# Designing a nanobody against a SnoaL-like protein

The target is a SnoaL-like domain-containing protein from Micrococcaceae: MTAETTTAARGVDADVEAIRRLTHEYSWAVDNARLDDIVALFAEDAEWDVTAFGMEVVRGTEAIRAFYTGLIENTTHRCHLALNHRIDVDGDTAAATVYIHAFVTTGDGRRDESLGYYADSYVRTSQGWKFQRRAAYPLLPAPPAPV

The starting binder is a 126-residue nanobody: EVQLLESGGGLVQAGDSLRLSCAASGRTDGISLMGWFRQAPGKEREFVAAINWILGWKYYADSVKGRFTISRDNAKNTVYLQMNSLKPEDTAIYYCAANAGRFSVLPSREGIYDYWGQGTQVTVSS

Structure prediction before any mutation:
């Protein structure tokens, strides 16, 4: 049936736009310290994988909330620029690579900048698309090992 | 094996300040998180504050936010708890605790801490 194929193709375009918007909502919510909004963007069993930065994987709603509570309480200014999206939708799941350019000012006034990318997976829920997993990777050389 | 030694406790009056210290010794190269818990008479031990070694992030229980400050010195093996505007309700034995290995983002949970000090008494009189 051609109608079913046409509906699927139009659904994919709408899904790509919804996912791009989801990643922009993440940046906005994080930058503006909207903790409940941040957490709502993740599925209940989602993973926030920060192991490339020496931390354990952050699993589930409670741990994700704790991570962003830590970020918000330990920074005074945040700016996350999500760019160069490559989004692939497959039915009710999707994946993306997203460049991230982020700036923070820490509580002691130090300015930090990072340039990296996210490797994302997403799931469609009754409330819309949500992060199922987000993994962060640096694009700059790794910092020197601690001595 | 890591050993933790608290110091700085004592008897003070409400409104006073105290600074607690916790020095870590032994195999300290794996410490990723150090923090403070306290236990008042007849109560369960509760989280007070923590600082992680990887991000430099500081965490506080709601009951002490704005009054207590956790910090570490340049040596990396010592943490401090500056306690200002002390109240009688802050009376407790204060324990230092440390986690070795990968950092956990839930520092308020006792079960993530591998090493504990013997505690130092803080008494705040009205």
């Amino acid at each position: 049936m051609t109608a079913e194929t046409t509906t699927a193709a139009r659904g994919v375009d709408a899904d790509v736009e919804a996912i791009r918007r989801l990643t922009h909502e993440y940046s906005w919510a994080v930058d503006n310290a909207r903790l409940d909004d941040i957490v709502a963007l993740f599925a209940e069993d989602a993973e926030w994988d920060v192991t490339a930065f020496g931390m354990e994987v952050v699993r589930g709603t409670e741990a994700i909330r704790a991570f962003y509570t830590g970020l918000i309480e330990n920074t005074t200014h945040r700016c996350h620029l999500a760019l160069n999206h490559r989004i692939d939708v497959d039915g009710d799941t999707a994946a993306a690579t997203v460049y991230i350019h982020a700036f923070v000012t820490t509580g002691d006034g130090r300015r930090d900048e990072s340039l990296g990318y996210y490797a994302d997976s997403y799931v469609r829920t009754s409330q819309g698309w949500k992060f199922q997993r987000r993994a962060a990777y640096p694009l700059l050389p790794a910092p020197p090992a601690p001595v | 094996e890591v050993q933790l030694l608290e110091s700085g406790g004592g008897l003070v009056q409400a409104g006073d300040s105290l600074r607690l210290s916790c020095a870590a010794s032994g195999r300290t190269d794996g410490i990723s998180l150090m923090g403070w818990f306290r236990q008042a008479p007849g109560k369960e031990r509760e989280f007070v504050a923590a600082i992680n070694w990887i991000l430099g992030w500081k965490y506080y229980a709601d009951s002490v936010k704005g009054r207590f400050t956790i910090s570490r010195d340049n040596a990396k093996n010592t943490v401090y708890l500056q306690m200002n505007s002390l109240k009688p309700e802050d009376t407790a034995i204060y324990y230092c605790a440390a986690n070795a290995g990968r950092f956990s983002v839930l520092p308020s949970r006792e079960g993530i801490y591998d090493y504990w000090g013997q505690g130092t008494q803080v008494t705040v009189s009205s």

The site includes a target loop carrying G54, M55 and E56, and a helical stretch from E62 to N74. Numbering runs sequentially along each chain, not by an antibody scheme, and every swap is in the binder. All structures and outcomes here are computed by modelling the interface, and none is measured.

## The CDR2 and CDR3 loops

Trial 1. True or false: swapping G to K at position 56, W to Y at 57, Y to R at 59 and F to H at 103 costs the starting design some binding?

Prediction: True, binding is expected to fall. Neither design settles into a reliable position on the target, so contacts cannot explain the loss. The starting design remains the current lead.

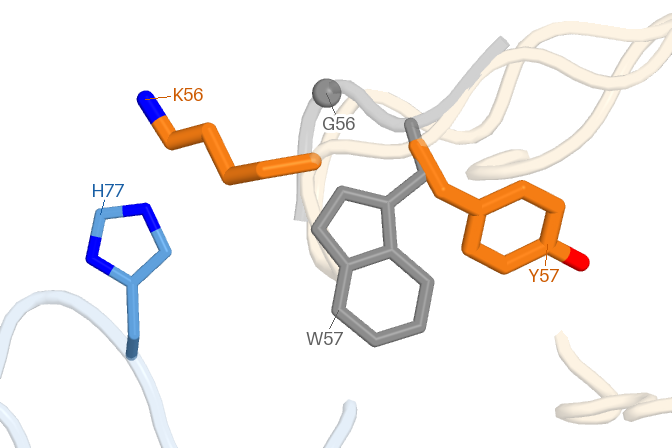
W to Y at position 57 and G to K at 56 near target H77, with the old binder overlaid on the new pose (old side chains gray, new ones orange, target residues blue). Dashes in these pictures mark polar contacts in a single prediction; only those that persist from model to model count as bonds in the text.

Trial 2. Compared with the current lead, does F to A at position 103 improve binding?

Prediction: Yes, modelled binding improves greatly. The binder now has a well-defined placement, with A103 in CDR3 forming backbone-to-backbone hydrogen bonds to target G54 and E56 and resting against M55. Such bonds need the two main chains close together, which a methyl group probably allows and a bulky ring obstructs. This variant becomes the current lead.

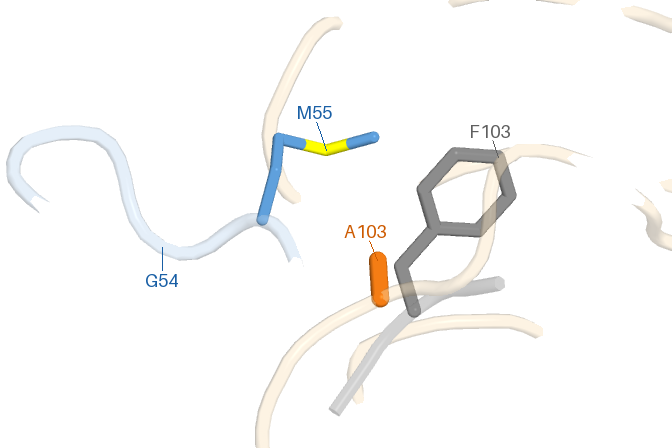
F to A at position 103, with target G54 and M55.

Trial 3. With I to Q at position 54, does the binder hold the target less or more avidly than the current lead?

Prediction: About equally avidly, as modelled. In CDR2, I54 lies against target G54 and M55, whereas glutamine touches target F53 and hydrogen bonds to its backbone. Binder V105 gains contact with target M55 and A63, while binder A103 loses its packing against M55. These changes may offset one another, and the swap is not kept.

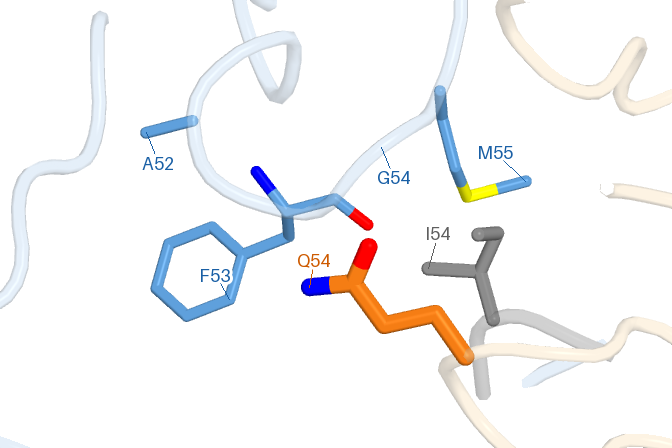
I to Q at position 54, with target F53, G54 and M55.

Trial 4. True or false: binding suffers with N to S at position 52, G to S at 56, R to M at 102 and S to D at 104?

Prediction: True, predicted binding drops sharply. In the current lead, R102 lies along target T51, G54, M55 and E56, while the other three residues only graze the target. The variant cannot be placed reliably and is discarded. Aspartate at 104 might repel target E56, but no swap can be singled out.

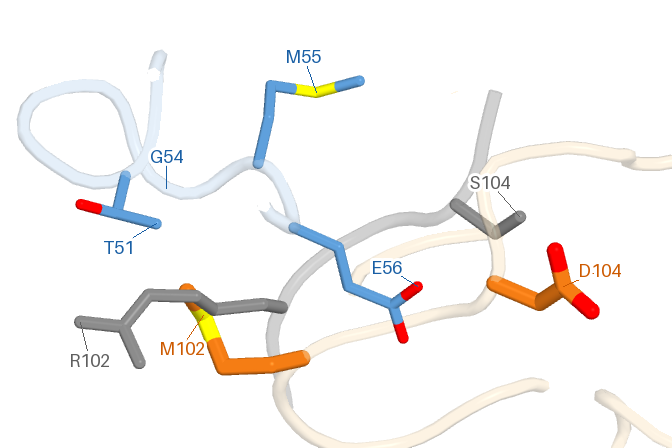
R to M at position 102 and S to D at 104, overlaid on the earlier pose beside target T51, G54, M55 and E56.

## Around target M55 and E56

Trial 5. Does combining I to V at position 54, L to G at 55, G to P at 56 and A to N at 103 improve on the current lead?

Prediction: No, computed binding declines steeply. Binder I54, L55 and A103 all touch target M55 beforehand, and no dependable arrangement emerges afterward. Lost hydrophobic surface, a loop stiffened by proline or crowding at 103 could each contribute. The current lead stands.

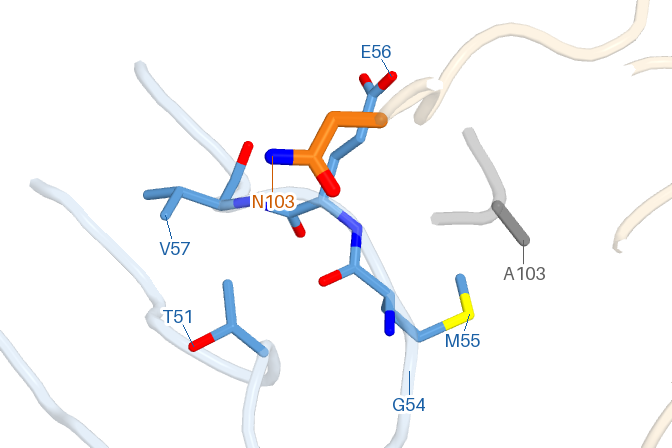
A to N at position 103, overlaid on the earlier pose beside target G54, M55 and E56.

Trial 6. Does S to N at position 104 make the binder less or more avid?

Prediction: Far less avid, in the model. Serine only brushes target M55 and E56, while asparagine presses against E56 and hydrogen bonds to it. These contacts do not explain the loss, but they show that an added hydrogen bond need not improve a design. Serine stays.

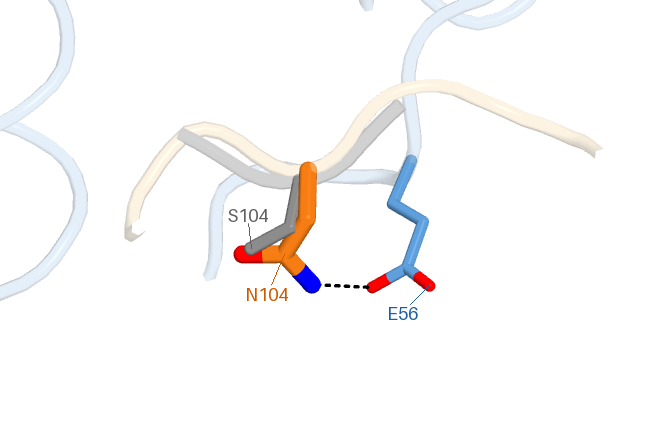
S to N at position 104, with target E56.

Trial 7. True or false: L to F at position 55 weakens the current lead's binding?

Prediction: False, it gains predicted binding. Both side chains sit against target M55, but a broad aromatic ring may fit the flexible, sulfur-containing methionine better. Binder I54 also picks up target F53, and binder V105 trades target V58 for A66. F55 is carried forward.

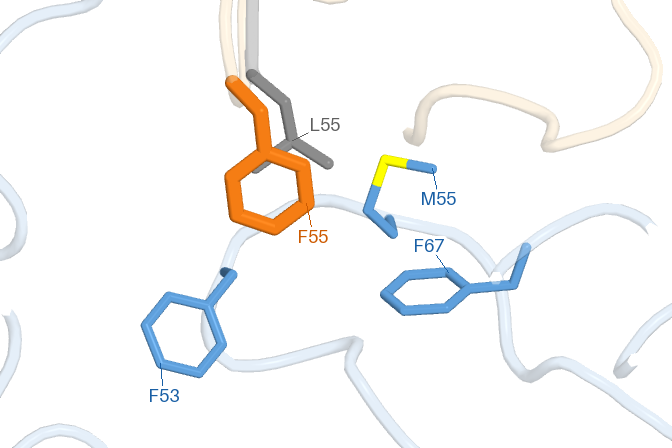
L to F at position 55, with target F53, M55 and F67.

## Near target R110 and along CDR3

Trial 8. Is binding better than in the current lead after G to R at position 56?

Prediction: No, modelled binding is on a par. Glycine skims target N74 and P146, while arginine brings its positive charge near target R110, which is also positive. Binder V105 regains target V58. Any repulsion seems mild or compensated, and the swap is not adopted here.

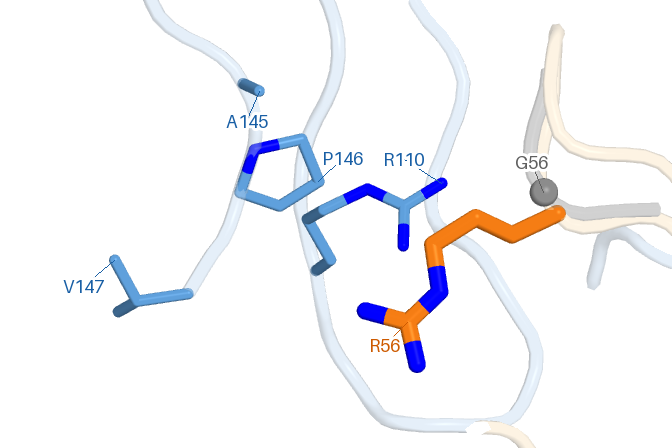
G to R at position 56, with target R110 and P146.

Trial 9. Is the binder less or more avid with K to F at position 58, G to L at 101, A to V at 103 and S to I at 104?

Prediction: Much less avid, as computed. In the current lead, K58 makes a backbone hydrogen bond to target N74, A103 pairs with the target loop, and S104 now hydrogen bonds to target E56. The variant has no trustworthy placement and is dropped. Bulkier side chains at 101, 103 and 104 may crowd the backbone pairing, though their separate effects are unknown.

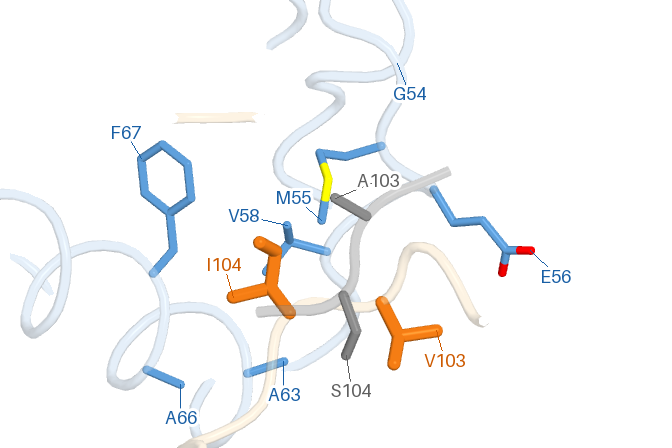
S to I at position 104 and A to V at 103, with target G54, M55, E56 and nearby helix residues.

Trial 10. True or false: the binder gives up binding with G to R at position 56, N to K at 99, R to P at 102 and L to Y at 106?

Prediction: False, binding is predicted to rise. Binder N99 has no consistent partner, but the long, positive lysine forms a salt bridge with target E56. Tyrosine at 106 keeps leucine's contact with target A66, adds A63 and hydrogen bonds to the A63 backbone. Proline at 102 retains target M55 and E56 but gives up T51 and G54, and binder R56 again sits near target R110.

The new salt bridge and hydrogen bond are plausible sources of the gain, though neither is tested alone. All four swaps enter the current lead.

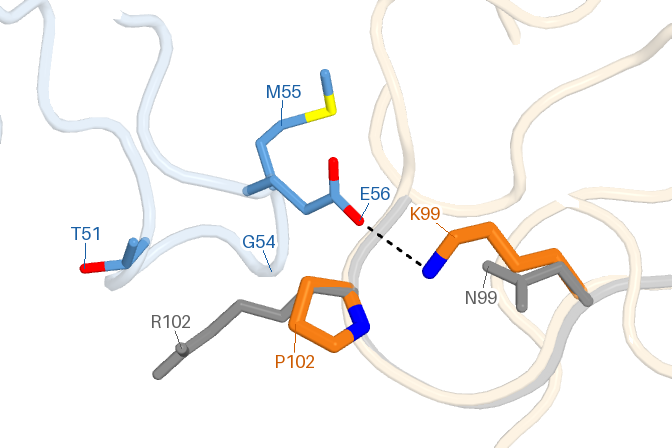
R to P at position 102 and N to K at 99, with target T51, G54, M55 and E56.

## The target helix and its neighboring loop

Trial 11. Does W to H at position 57 bring better binding than the current lead has?

Prediction: No, computed binding declines. Binder W57 spreads over target F67, G70, L71 and N74, whereas histidine reaches only L71 and N74. Because glycine has no side chain, G70 probably leaves a shallow hollow on the helix that tryptophan's wide ring covers better than a smaller, more polar one. W57 stays.

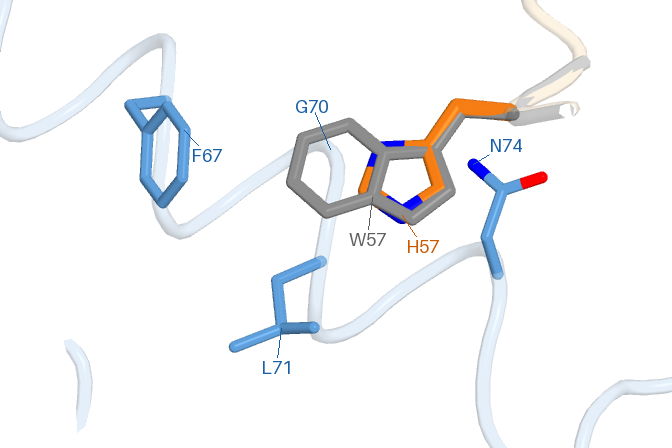
W to H at position 57, with target F67, G70, L71 and N74.

Trial 12. Does P to R at position 102 leave the target bound less or more avidly?

Prediction: About as avidly, in the model. Arginine recovers target T51 and G54 while keeping M55 and E56, so its extra reach appears to add little. This also suggests that proline is not behind the gain in trial 10. The current lead keeps P102.

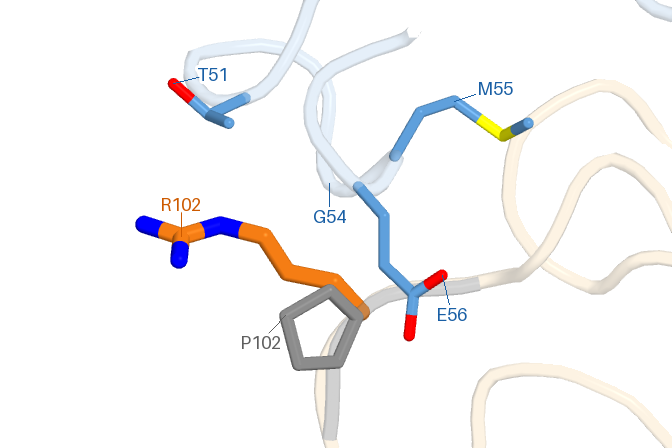
P to R at position 102, with target T51, G54, M55 and E56.

Trial 13. True or false: I to T at position 54, F to Y at 55, P to V at 102 and A to D at 103 together cost binding?

Prediction: True, and the predicted loss is large. Threonine only grazes target F53, G54 and M55, where isoleucine fits snugly. Tyrosine keeps phenylalanine's contacts with target M55 and F67, while valine at 102 loses M55. Aspartate preserves the backbone bonds at 103 but puts a negative charge near target E56. That glutamate loses its salt bridge to binder K99, although it gains a hydrogen bond from binder S104.

Thinner hydrophobic contact and charge repulsion are both possible causes. None of the swaps is kept.

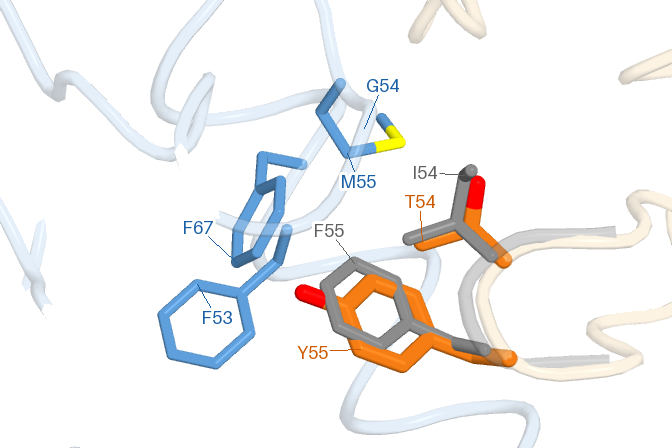
F to Y at position 55 and I to T at 54, with target F53, G54, M55 and F67.

Trial 14. Does binding improve with N to T at position 52, K to F at 58, Y to R at 106 and R to W at 109?

Prediction: No, it is expected to weaken. Tryptophan at 109 forfeits arginine's salt bridge with target E62 and finds no lasting contact. Arginine at 106 still touches target A63 but loses the hydrogen bond and A66. Position 52 loses its faint contact with target M55, while 58 keeps its bond to target N74, as a backbone interaction can.

Elsewhere, binder F55 leaves target F67, and framework K65 loses its salt bridge to target E73. The cost may be spread across these losses along the helix. The current lead is unchanged.

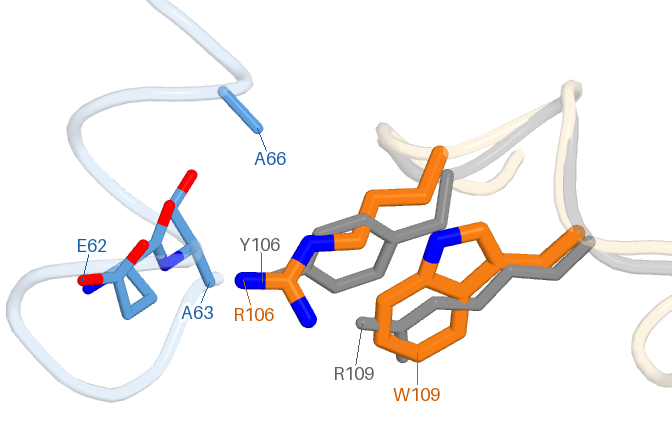
Y to R at position 106 and R to W at 109, with target E62, A63 and A66.

Trial 15. Is binding less or more avid after R to W at position 56, W to I at 57, K to Q at 58 and A to K at 103?

Prediction: Far less avid, as modelled. The variant finds no convincing position and is set aside. It removes the W57 ring from the target helix and puts a long lysine where alanine nestles against the target loop. Either could be disruptive, but this trial cannot separate the four swaps.

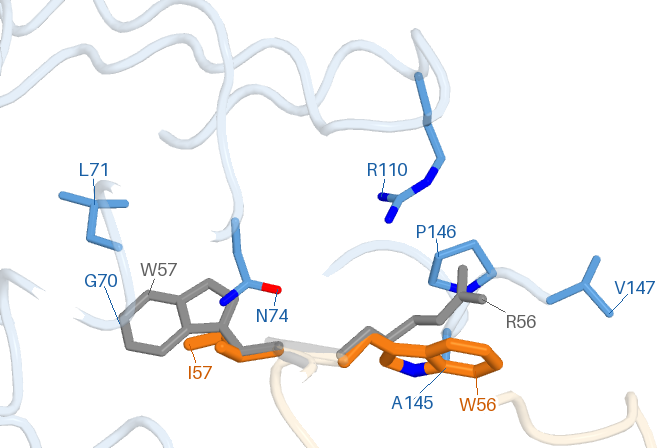
R to W at position 56 and W to I at 57, overlaid on the earlier pose beside target G70, L71, N74 and R110.

Trial 16. True or false: W to I at position 57, on its own, reduces binding?

Prediction: True, computed binding falls heavily. Isoleucine keeps only target N74, losing F67, G70 and L71. Binder I54 also loses target M55, and binder F55 loses target F67. Hydrophobicity alone seems insufficient: together with the milder loss for histidine, this suggests that a large, flat ring covers the helix and supports its CDR2 neighbors. W57 is retained.

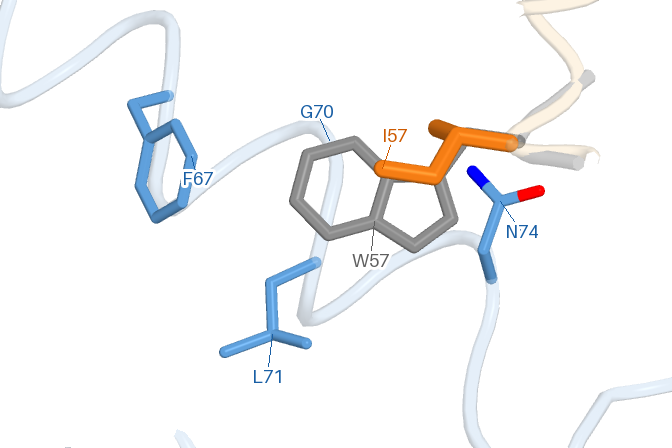
W to I at position 57, with target F67, G70, L71 and N74.

## The whole interface

The best design comes from trial 10. It has a confidently modelled interface and is predicted to bind far better than the start. It carries L to F at position 55, G to R at 56, N to K at 99, R to P at 102, F to A at 103 and L to Y at 106.

Its sequence is: EVQLLESGGGLVQAGDSLRLSCAASGRTDGISLMGWFRQAPGKEREFVAAINWIFRWKYYADSVKGRFTISRDNAKNTVYLQMNSLKPEDTAIYYCAAKAGPASVYPSREGIYDYWGQGTQVTVSS

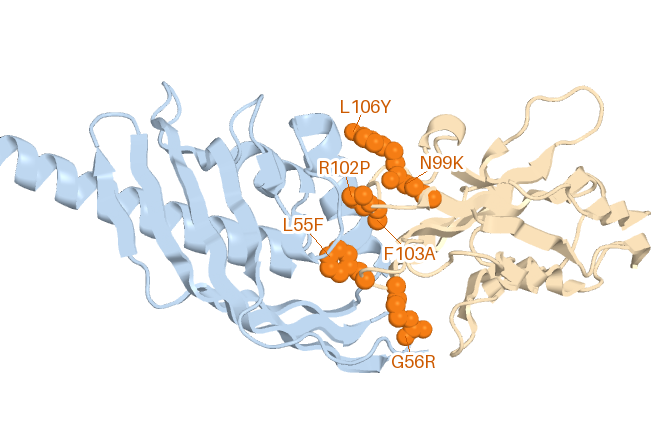
The final complex, with the target pale blue, the binder pale orange and side chains that differ from the start as orange spheres.

The predictions favor a small alanine at binder position 103, where the backbone pairs with target G54 and E56. They also favor a hydrophobic CDR2 face, with phenylalanine at 55 against target M55 and F67, and tryptophan at 57 across the target helix. Single swaps support each of these choices.

With less certainty, they favor tyrosine at 106 against target A63 and A66, and positive binder residues facing the target's glutamates: K99 with E56, R109 with E62 and K65 with E73. There is some freedom at binder positions 54 (isoleucine or glutamine), 56 (glycine or arginine) and 102 (proline or arginine).

The predictions argue against shrinking binder W57 or replacing S104 with asparagine. Bulk or charge at 103 also looks best avoided, although much of that evidence comes from combined swaps.